# Minibinder variants against a staphylococcal SA0570 family protein

The target was an SA0570 family protein from Staphylococcus.

Target sequence: MKKMIAAVLVTGIAVTGVGAGNASAATGNTMHNVEQLQNGDTTLENAKLGDSIQSVLKHNSTPIYSESADGNEHFYEFNKKDGRFVITADGKKNKGHITRISMSYNKTNGPSFEDVKKQLGDDVISRSNYNSVTGNFGYIQDGNVSYQFSSQSPQDKDIKLYRIDIAK

Starting minibinder: MSERLEKMLEDPEQRQELFRMFSFLMSDKIKDMIENGASTSKVAKALIQKAKVVGGEDFDLEEAVR

The two are predicted to dock like this:
Amino acid sequence: MKKMIAAVLVTGIAVTGVGAGNASAATGNTMHNVEQLQNGDTTLENAKLGDSIQSVLKHNSTPIYSESADGNEHFYEFNKKDGRFVITADGKKNKGHITRISMSYNKTNGPSFEDVKKQLGDDVISRSNYNSVTGNFGYIQDGNVSYQFSSQSPQDKDIKLYRIDIAK
Amino acid sequence: MSERLEKMLEDPEQRQELFRMFSFLMSDKIKDMIENGASTSKVAKALIQKAKVVGGEDFDLEEAVR
């Protein structure tokens, strides 16, 4: 059970702005978004797990559409200014509900692998591999949220967040 | 090295199917390697490395594409 951040639930503490400043939709590959997702937010880039796919389709350009071989998963890819945004939904084309949200940012300028590890704690699954020829990669799984890390060159071992996935 | 994986990377249709089946392999890093003319052997090694990072030491991309 994650600790509640809402100070209004803590007896004897005067709080300002608690409900007013909470949980907007997660945006960008930032530590703020990592913290929001750690606290149980299921929203990434203004899409929320369980919502109708129509909530995304009516506010975005026409996606590149595809589906799984069995027709049960529906993929909606949007080329956003800051990256590649992919939504997976169940049900029928254009009528299902969101089961997975993936954002791959164009810039690997997010928080470092070590900083995200510190934020999420010792109980998460984390893996990394550094290779002087093929490059440097990192991965963290925190419940239903996964984070991917890389650097622009094999010589840069400061791998940074560039992709976030959330799934039911 | 992985002959099967390298052949999939050479054929545009099979390459698209590879990244559809294993969406966690898709990244701007890998696309940049391809666009900058990296050999299929180098791209395959990077994909195998990345697959073990994301999928764990027991995940074998070469077996998965057989």

All structures and binding effects described here were predicted computationally, and none was measured.

## The binder's second and fourth helices

The first variant carried R20->Q + G55->P. In the binder, R20 of helix 2 had no lasting contact with the target, and G55 of helix 4 only grazed target R127. The variant scored below the starting design and was dropped. Its complex could not be modelled reliably. Proline may have strained helix 4, although the two replacements were not separated.

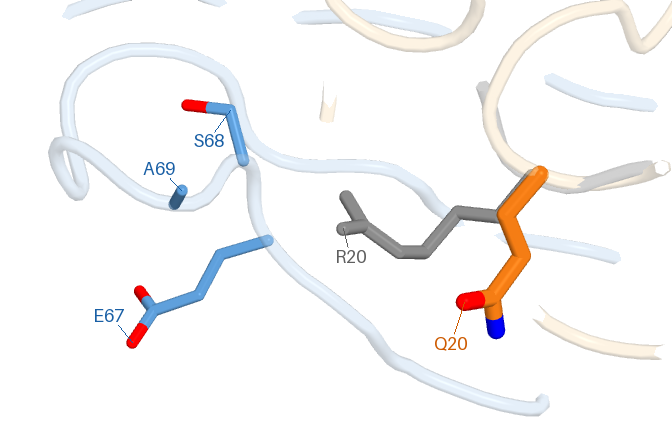
R20->Q laid onto the earlier design's pose near target E67, S68 and A69, with the old side chain gray, the new one orange and target residues blue. The close-ups each come from a single predicted structure, whose polar contacts are dashed; the discussion ignores those that don't recur across predictions.

Q49->W + V53->I changed two positions in helix 4. Q49 had hydrogen-bonded to target N129, T134 and the G135 backbone, while V53 lay against target R127, F137 and G138. This pair underperformed in silico, leaving the starting sequence as the working design. No dependable placement emerged. Tryptophan could have disrupted the polar network, or isoleucine could have crowded the valine's site.

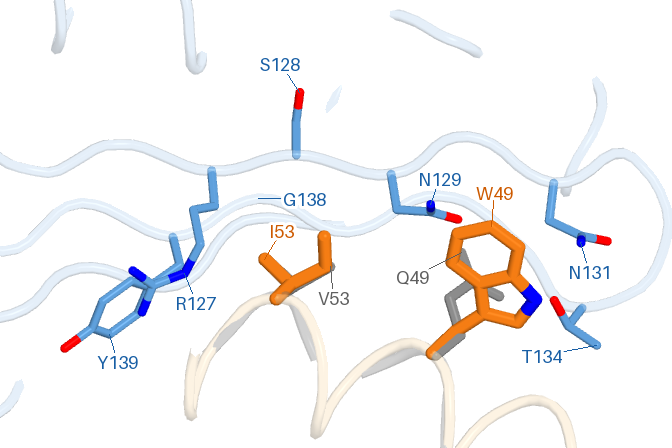
Q49->W + V53->I laid onto the earlier design's pose, with target R127, N129, T134 and G138.

## Around the start of helix 3

D28->P replaced the first residue of the binder's helix 3, an aspartate that only brushed target Y105 and N106. The change was predicted to boost binding, and the variant became the working design. The binder settled into a different position, with P28 against target T108 and Y162 and binder F24 reaching target M4. Proline suits the first turn of a helix, and it probably stiffened this junction while giving the tyrosine ring a nonpolar partner.

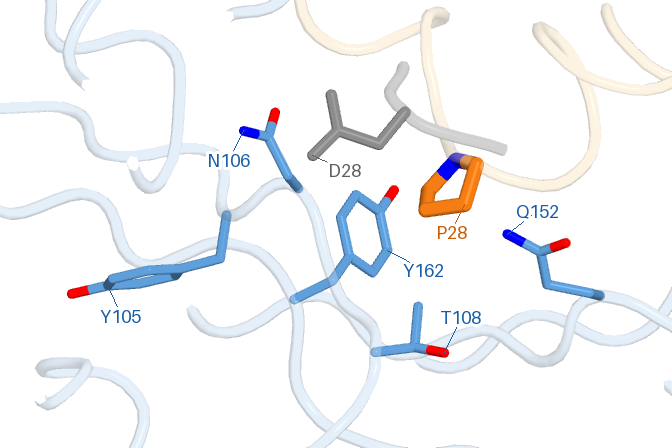
D28->P with target Y105, N106, T108 and Y162.

In M26->E + V53->F, the loop methionine had rested on target I13, and the valine had fitted among target R127, S128, N129, F137 and G138. The variant was expected to be a weaker binder than the working design and was discarded. Its position on the target was uncertain. An aromatic ring may have been too large for the valine's site, though the new charge at position 26 could also have contributed.

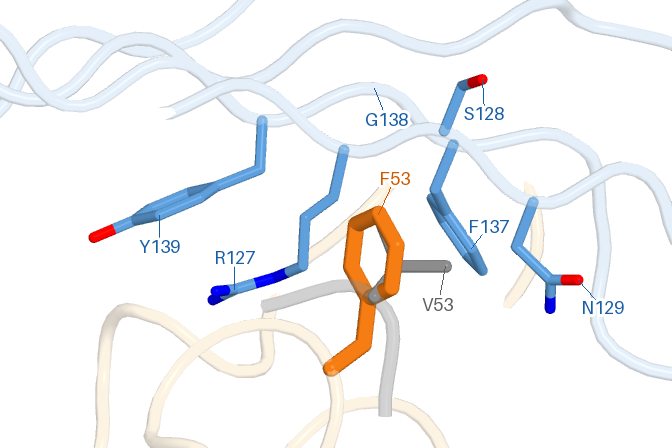
V53->F with target R127, S128, N129, F137 and G138.

M26->F + K29->L altered the same methionine and a helix 3 lysine that lay along target G135 and F137. The variant scored about level with the working design, which was retained. F26 found no stable partner, and L29 met target G135 and S153. Binder Q49 gained a hydrogen bond to target T134, while binder S23 lost its backbone bond to target R163. The contact with target I13 appeared dispensable.

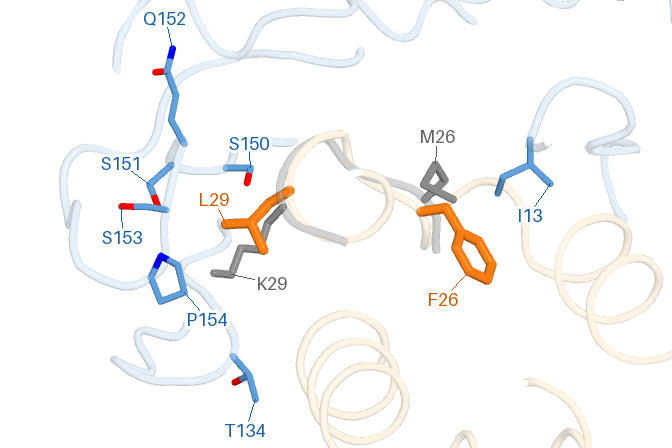
M26->F + K29->L with target I13, T134, Q152 and S153.

M21->L + F24->M involved binder residues facing the target's hydrophobic N-terminal stretch, where M21 had skimmed A6 and A7 and F24 had touched M4. Predicted binding was essentially unchanged, and neither replacement was kept. In a repositioned complex, L21 lightly touched target L9 and T11, and M24 met target V8, L9 and D165, with a backbone hydrogen bond to Q148. Binder F59 left target M4. One set of contacts seemed to have been traded for another of similar value.

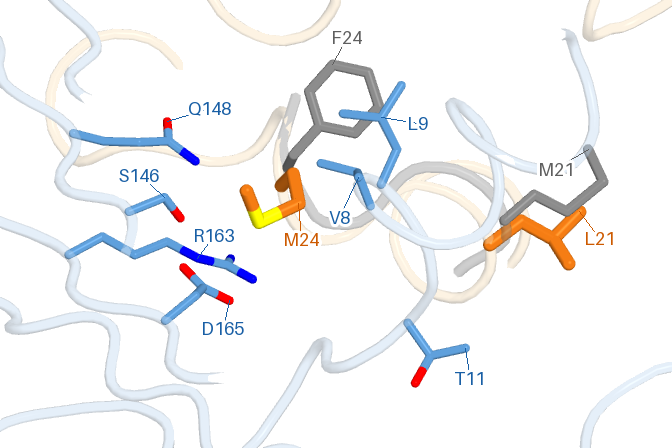
M21->L + F24->M with target V8, L9, T11, Q148 and D165.

## Helix 4 and its surroundings

F59->D changed a residue in the loop after helix 4 that had leaned on target M4. It was predicted to diminish binding and was not adopted. The complex became poorly defined. Because the previous variant had lost the M4 contact without penalty, that contact was an unlikely explanation by itself. Exchanging an aromatic ring for a charge may instead have unsettled the binder's own fold.

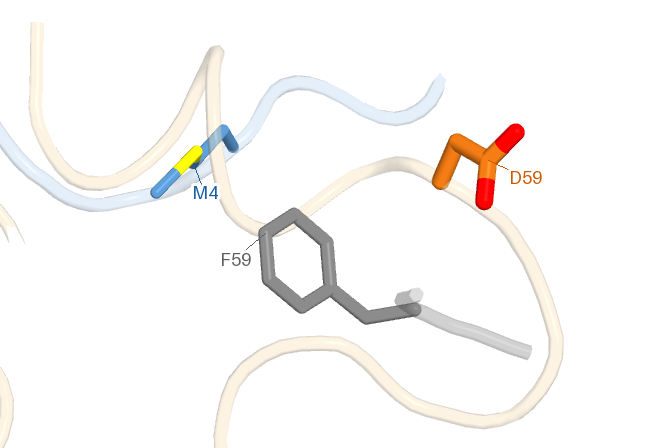
F59->D laid onto the earlier design's pose, with target M4.

V53->I was next tested alone. The valine had nestled against target R127 to N129, F137 and G138, with its backbone hydrogen-bonded to R127. This variant scored below the working design and was set aside. No reliable binding arrangement was found. Isoleucine is only one carbon larger than valine, so the result suggested a close fit over the target's strands, with little spare room above G138.

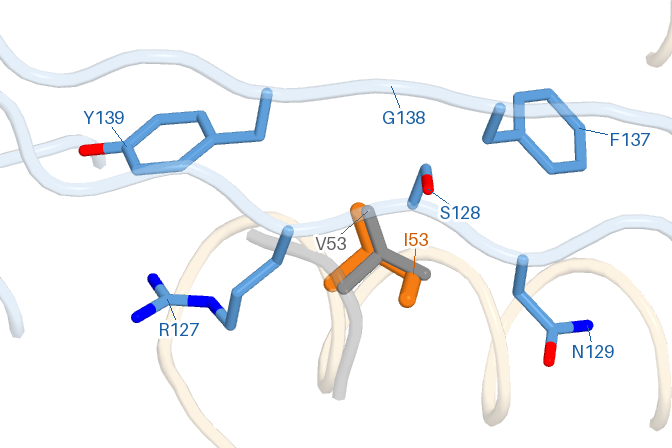
V53->I with target R127, S128, N129, F137 and G138.

K31->R + V53->A shortened that valine and replaced a helix 3 lysine that had no consistent target partner. The pair underperformed by a wide margin in silico, so the working design stood. The binder could not be placed with any certainty. Alanine probably left the site underfilled. Together with the isoleucine and phenylalanine variants, this pointed to a narrow size preference at position 53.

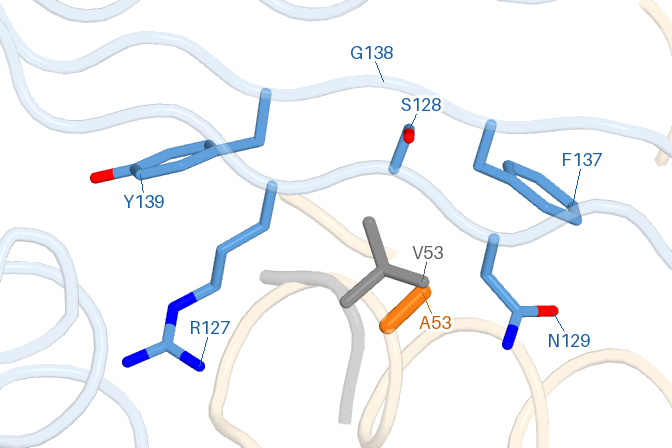
V53->A with target R127, N129, F137 and G138.

K31->R + K45->Q combined the same arginine with a change to a helix 4 lysine in marginal contact with target T134. The variant scored on a par with the working design and was not carried forward. R31 grazed target N106, and Q45 remained at the edge of target T134. Binder K29 gained a hydrogen bond to the target Q152 backbone, and binder F24 left target M4. The apparent tolerance of R31 made alanine the likelier cause of the preceding loss.

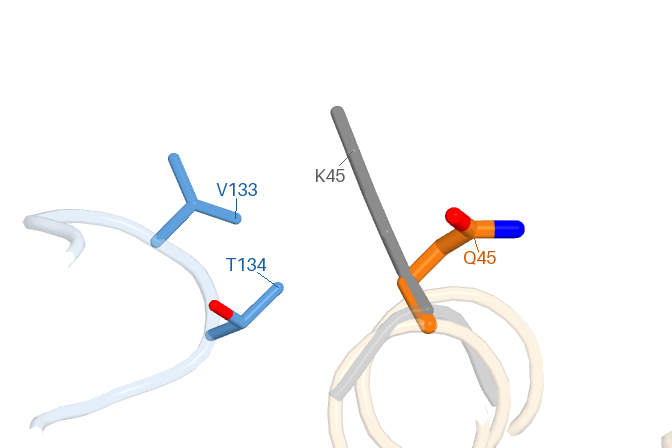
K45->Q with target V133 and T134.

## The loop before helix 3 and nearby helices

In S23->D + P28->N, the loop serine had touched target L9 and hydrogen-bonded through its backbone to target R163, and the proline had sat against target T108 and Y162. No appreciable change in binding was predicted, and the working design was kept. D23 added salt bridges to target R84 and R163. N28 turned toward the backbone of target Y105 and N106, giving up the proline's contacts. A gain from the charge pairing may have been cancelled by the loss of proline.

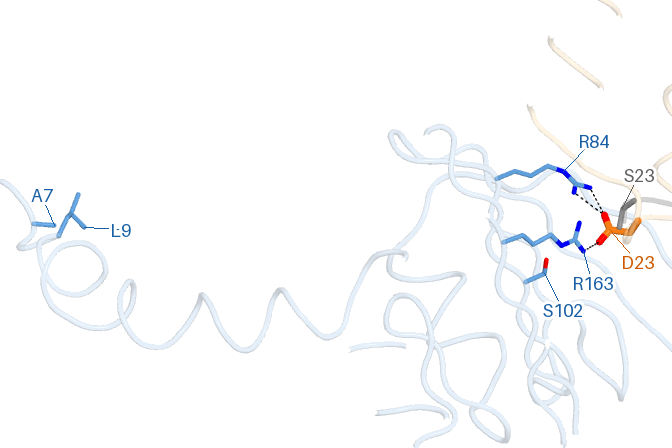
S23->D with target L9, R84 and R163.

S23->D + M26->R left the proline intact and again replaced the serine, this time with the methionine that had lain on target I13. The variant was expected to be a much stronger binder and became the working design. The binder moved, and D23 bridged target R84 and R163 while retaining the backbone bond. R26 lay against target R84 despite their shared positive charge. Binder Q49 gained a hydrogen bond to target T134, and binder F24 and F59 both left target M4. An acid between two arginines offered a plausible explanation, but this variant could not apportion the credit.

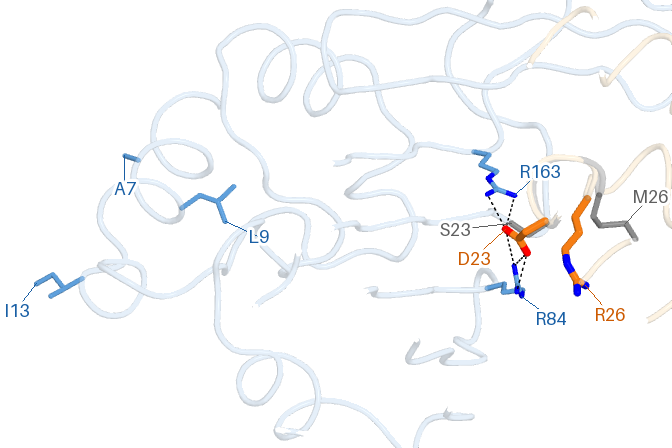
S23->D + M26->R with target L9, I13, R84 and R163.

S27->L + P28->H changed the two binder residues resting on target Y162, of which the proline also touched target T108. The variant scored far below the working design and was abandoned. L27 reached target F137 and Y162, while H28 kept only Y162. Binder R26 gained a salt bridge to target E77 and a backbone bond to R163, but binder D23 came near the similarly charged target D165. Added bulk and the loss of proline may have distorted the loop, outweighing its new contacts.

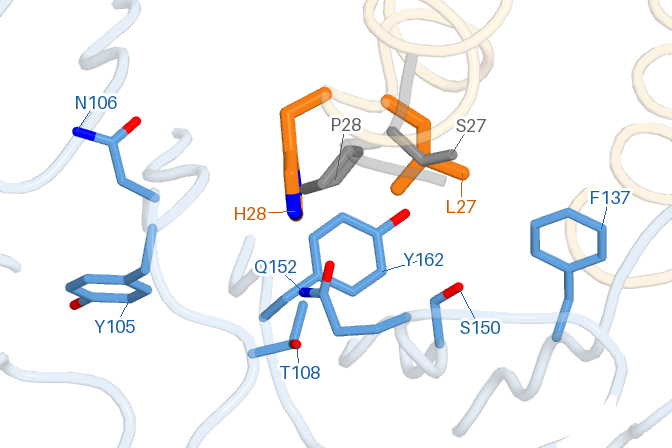
S27->L + P28->H with target T108, F137 and Y162.

Q49->F + V54->A returned to helix 4. Q49 had hydrogen-bonded to target T134, and V54 had contacted target Y139 and Q148, with a backbone bond to R127. The pair was predicted to diminish binding sharply and was not kept. The modelled complex was unreliable. Phenylalanine could not supply the glutamine's hydrogen bond, and alanine would have covered less of the tyrosine, so either replacement could have been responsible.

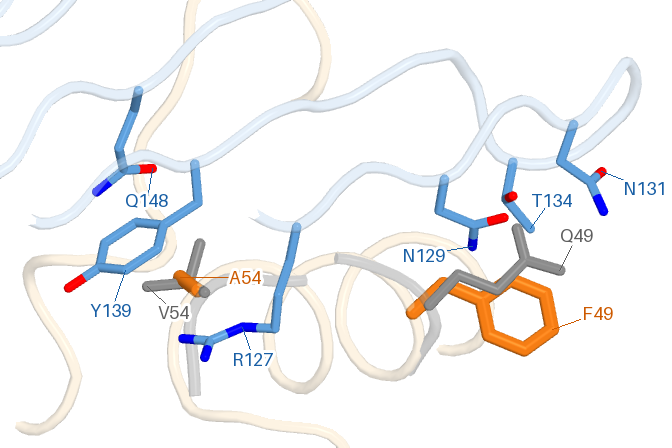
Q49->F + V54->A with target R127, T134, Y139 and Q148.

K29->N + K50->N replaced two binder lysines that flanked target F137. K29 had also hydrogen-bonded to the target Q152 backbone, and K50 to target Q148 and Y162. This variant outperformed the working design in silico and took its place. N29 bonded to the target T134 backbone, and N50 kept only the F137 contact. Binder F24 gained a backbone bond to target Q148, while binder S27 and P28 reached target F137 and S150, respectively. The shorter, neutral side chains may have let the loop sit closer, although their separate effects were unknown.

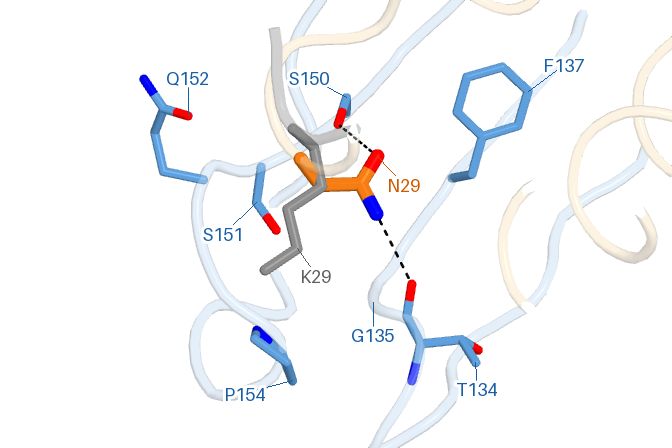
K29->N with target T134, G135, F137 and Q152.

M33->F enlarged a helix 3 residue that had made only glancing contact with target T134. The variant was expected to be a weaker binder, and the methionine stayed. F33 pressed against target T134 and P154, but binder F24 lost its backbone bond to target Q148. The rigid ring may have gained local contact at the expense of the fit elsewhere.

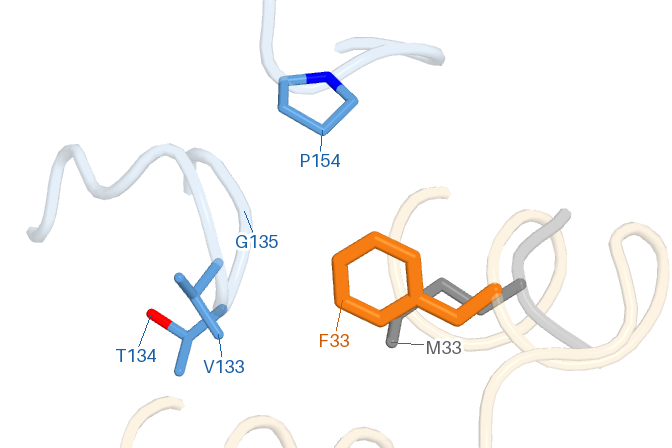
M33->F with target T134 and P154.

R26->Y removed the binder arginine lying beside target R84. It made little difference in silico, and the working design was unchanged. The binder shifted, Y26 had no persistent partner, and binder D23 lost its backbone bond to target R163. Arginine therefore seemed unnecessary at position 26, which indirectly favored the aspartate as the source of their earlier joint gain.

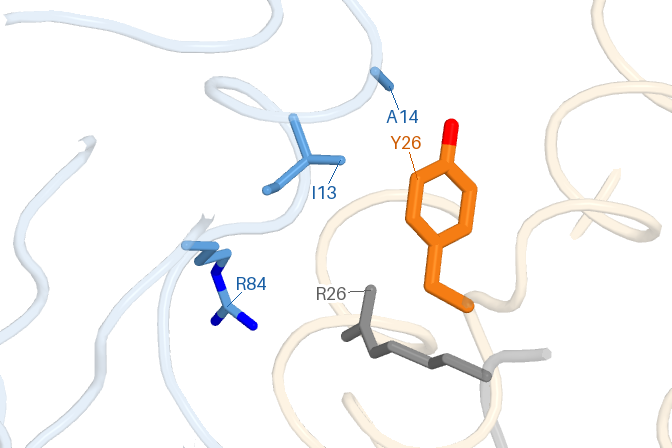
R26->Y with target I13, A14 and R84.

D23->W replaced the binder aspartate that had paired with target R84 and R163. The variant scored far below the working design and was discarded. W23 touched target V86, S102 and R163 and kept the backbone bond, but both salt bridges disappeared, as did the contact between binder R26 and target R84. Nonpolar surface apparently could not substitute for a negative charge here.

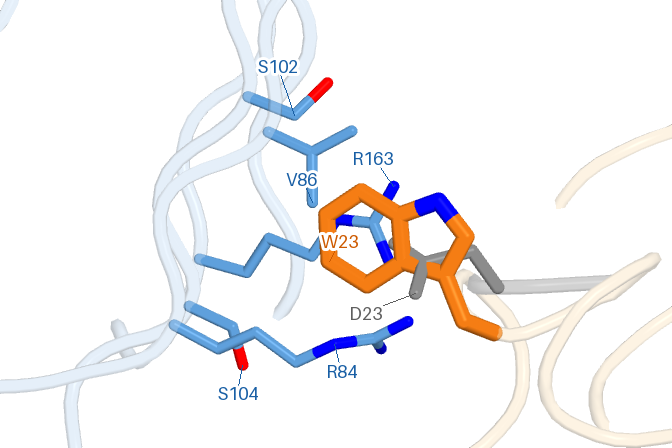
D23->W with target R84, V86, S102 and R163.

## The complete interface

The best design carried S23->D + M26->R + D28->P + K29->N + K50->N. It scored far above the starting design, and its interface was predicted with confidence.

Final minibinder: MSERLEKMLEDPEQRQELFRMFDFLRSPNIKDMIENGASTSKVAKALIQNAKVVGGEDFDLEEAVR

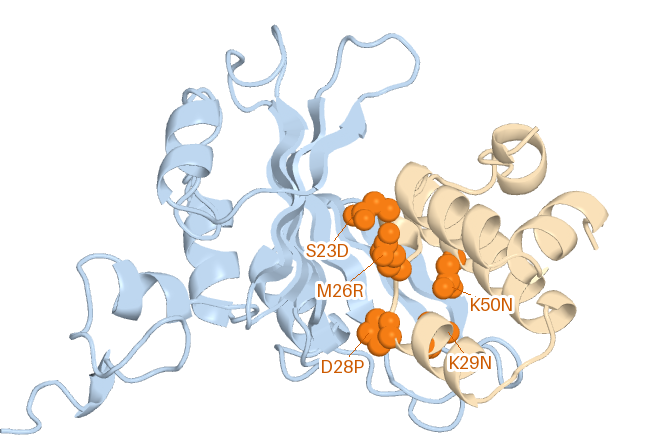
The final complex, with the target pale blue, the binder pale orange and the side chains that differ from the start shown as orange spheres.

The predictions favored a binder that gripped the target's strands with a loop and a helix. In the loop region, they favored aspartate at position 23 to pair with target R84 and R163, and proline at 28 against target T108, S150 and Y162, with a small serine retained at 27. In helix 4, they favored valine at 53 over target R127, F137 and G138. Valine at 54 beside target Y139 and glutamine at 49, bonded to target N129 and T134, were also preferred, though only paired replacements tested them. Asparagines at 29 and 50 were jointly favored over lysines around target F137.

Binder positions 26, 31 and 45 appeared more tolerant, and individual contacts with the target's N-terminal stretch seemed expendable. The predictions argued against resizing binder V53, placing aspartate at 59, or introducing bulky aromatics at 23, 33 and possibly 49, even where a ring added contacts.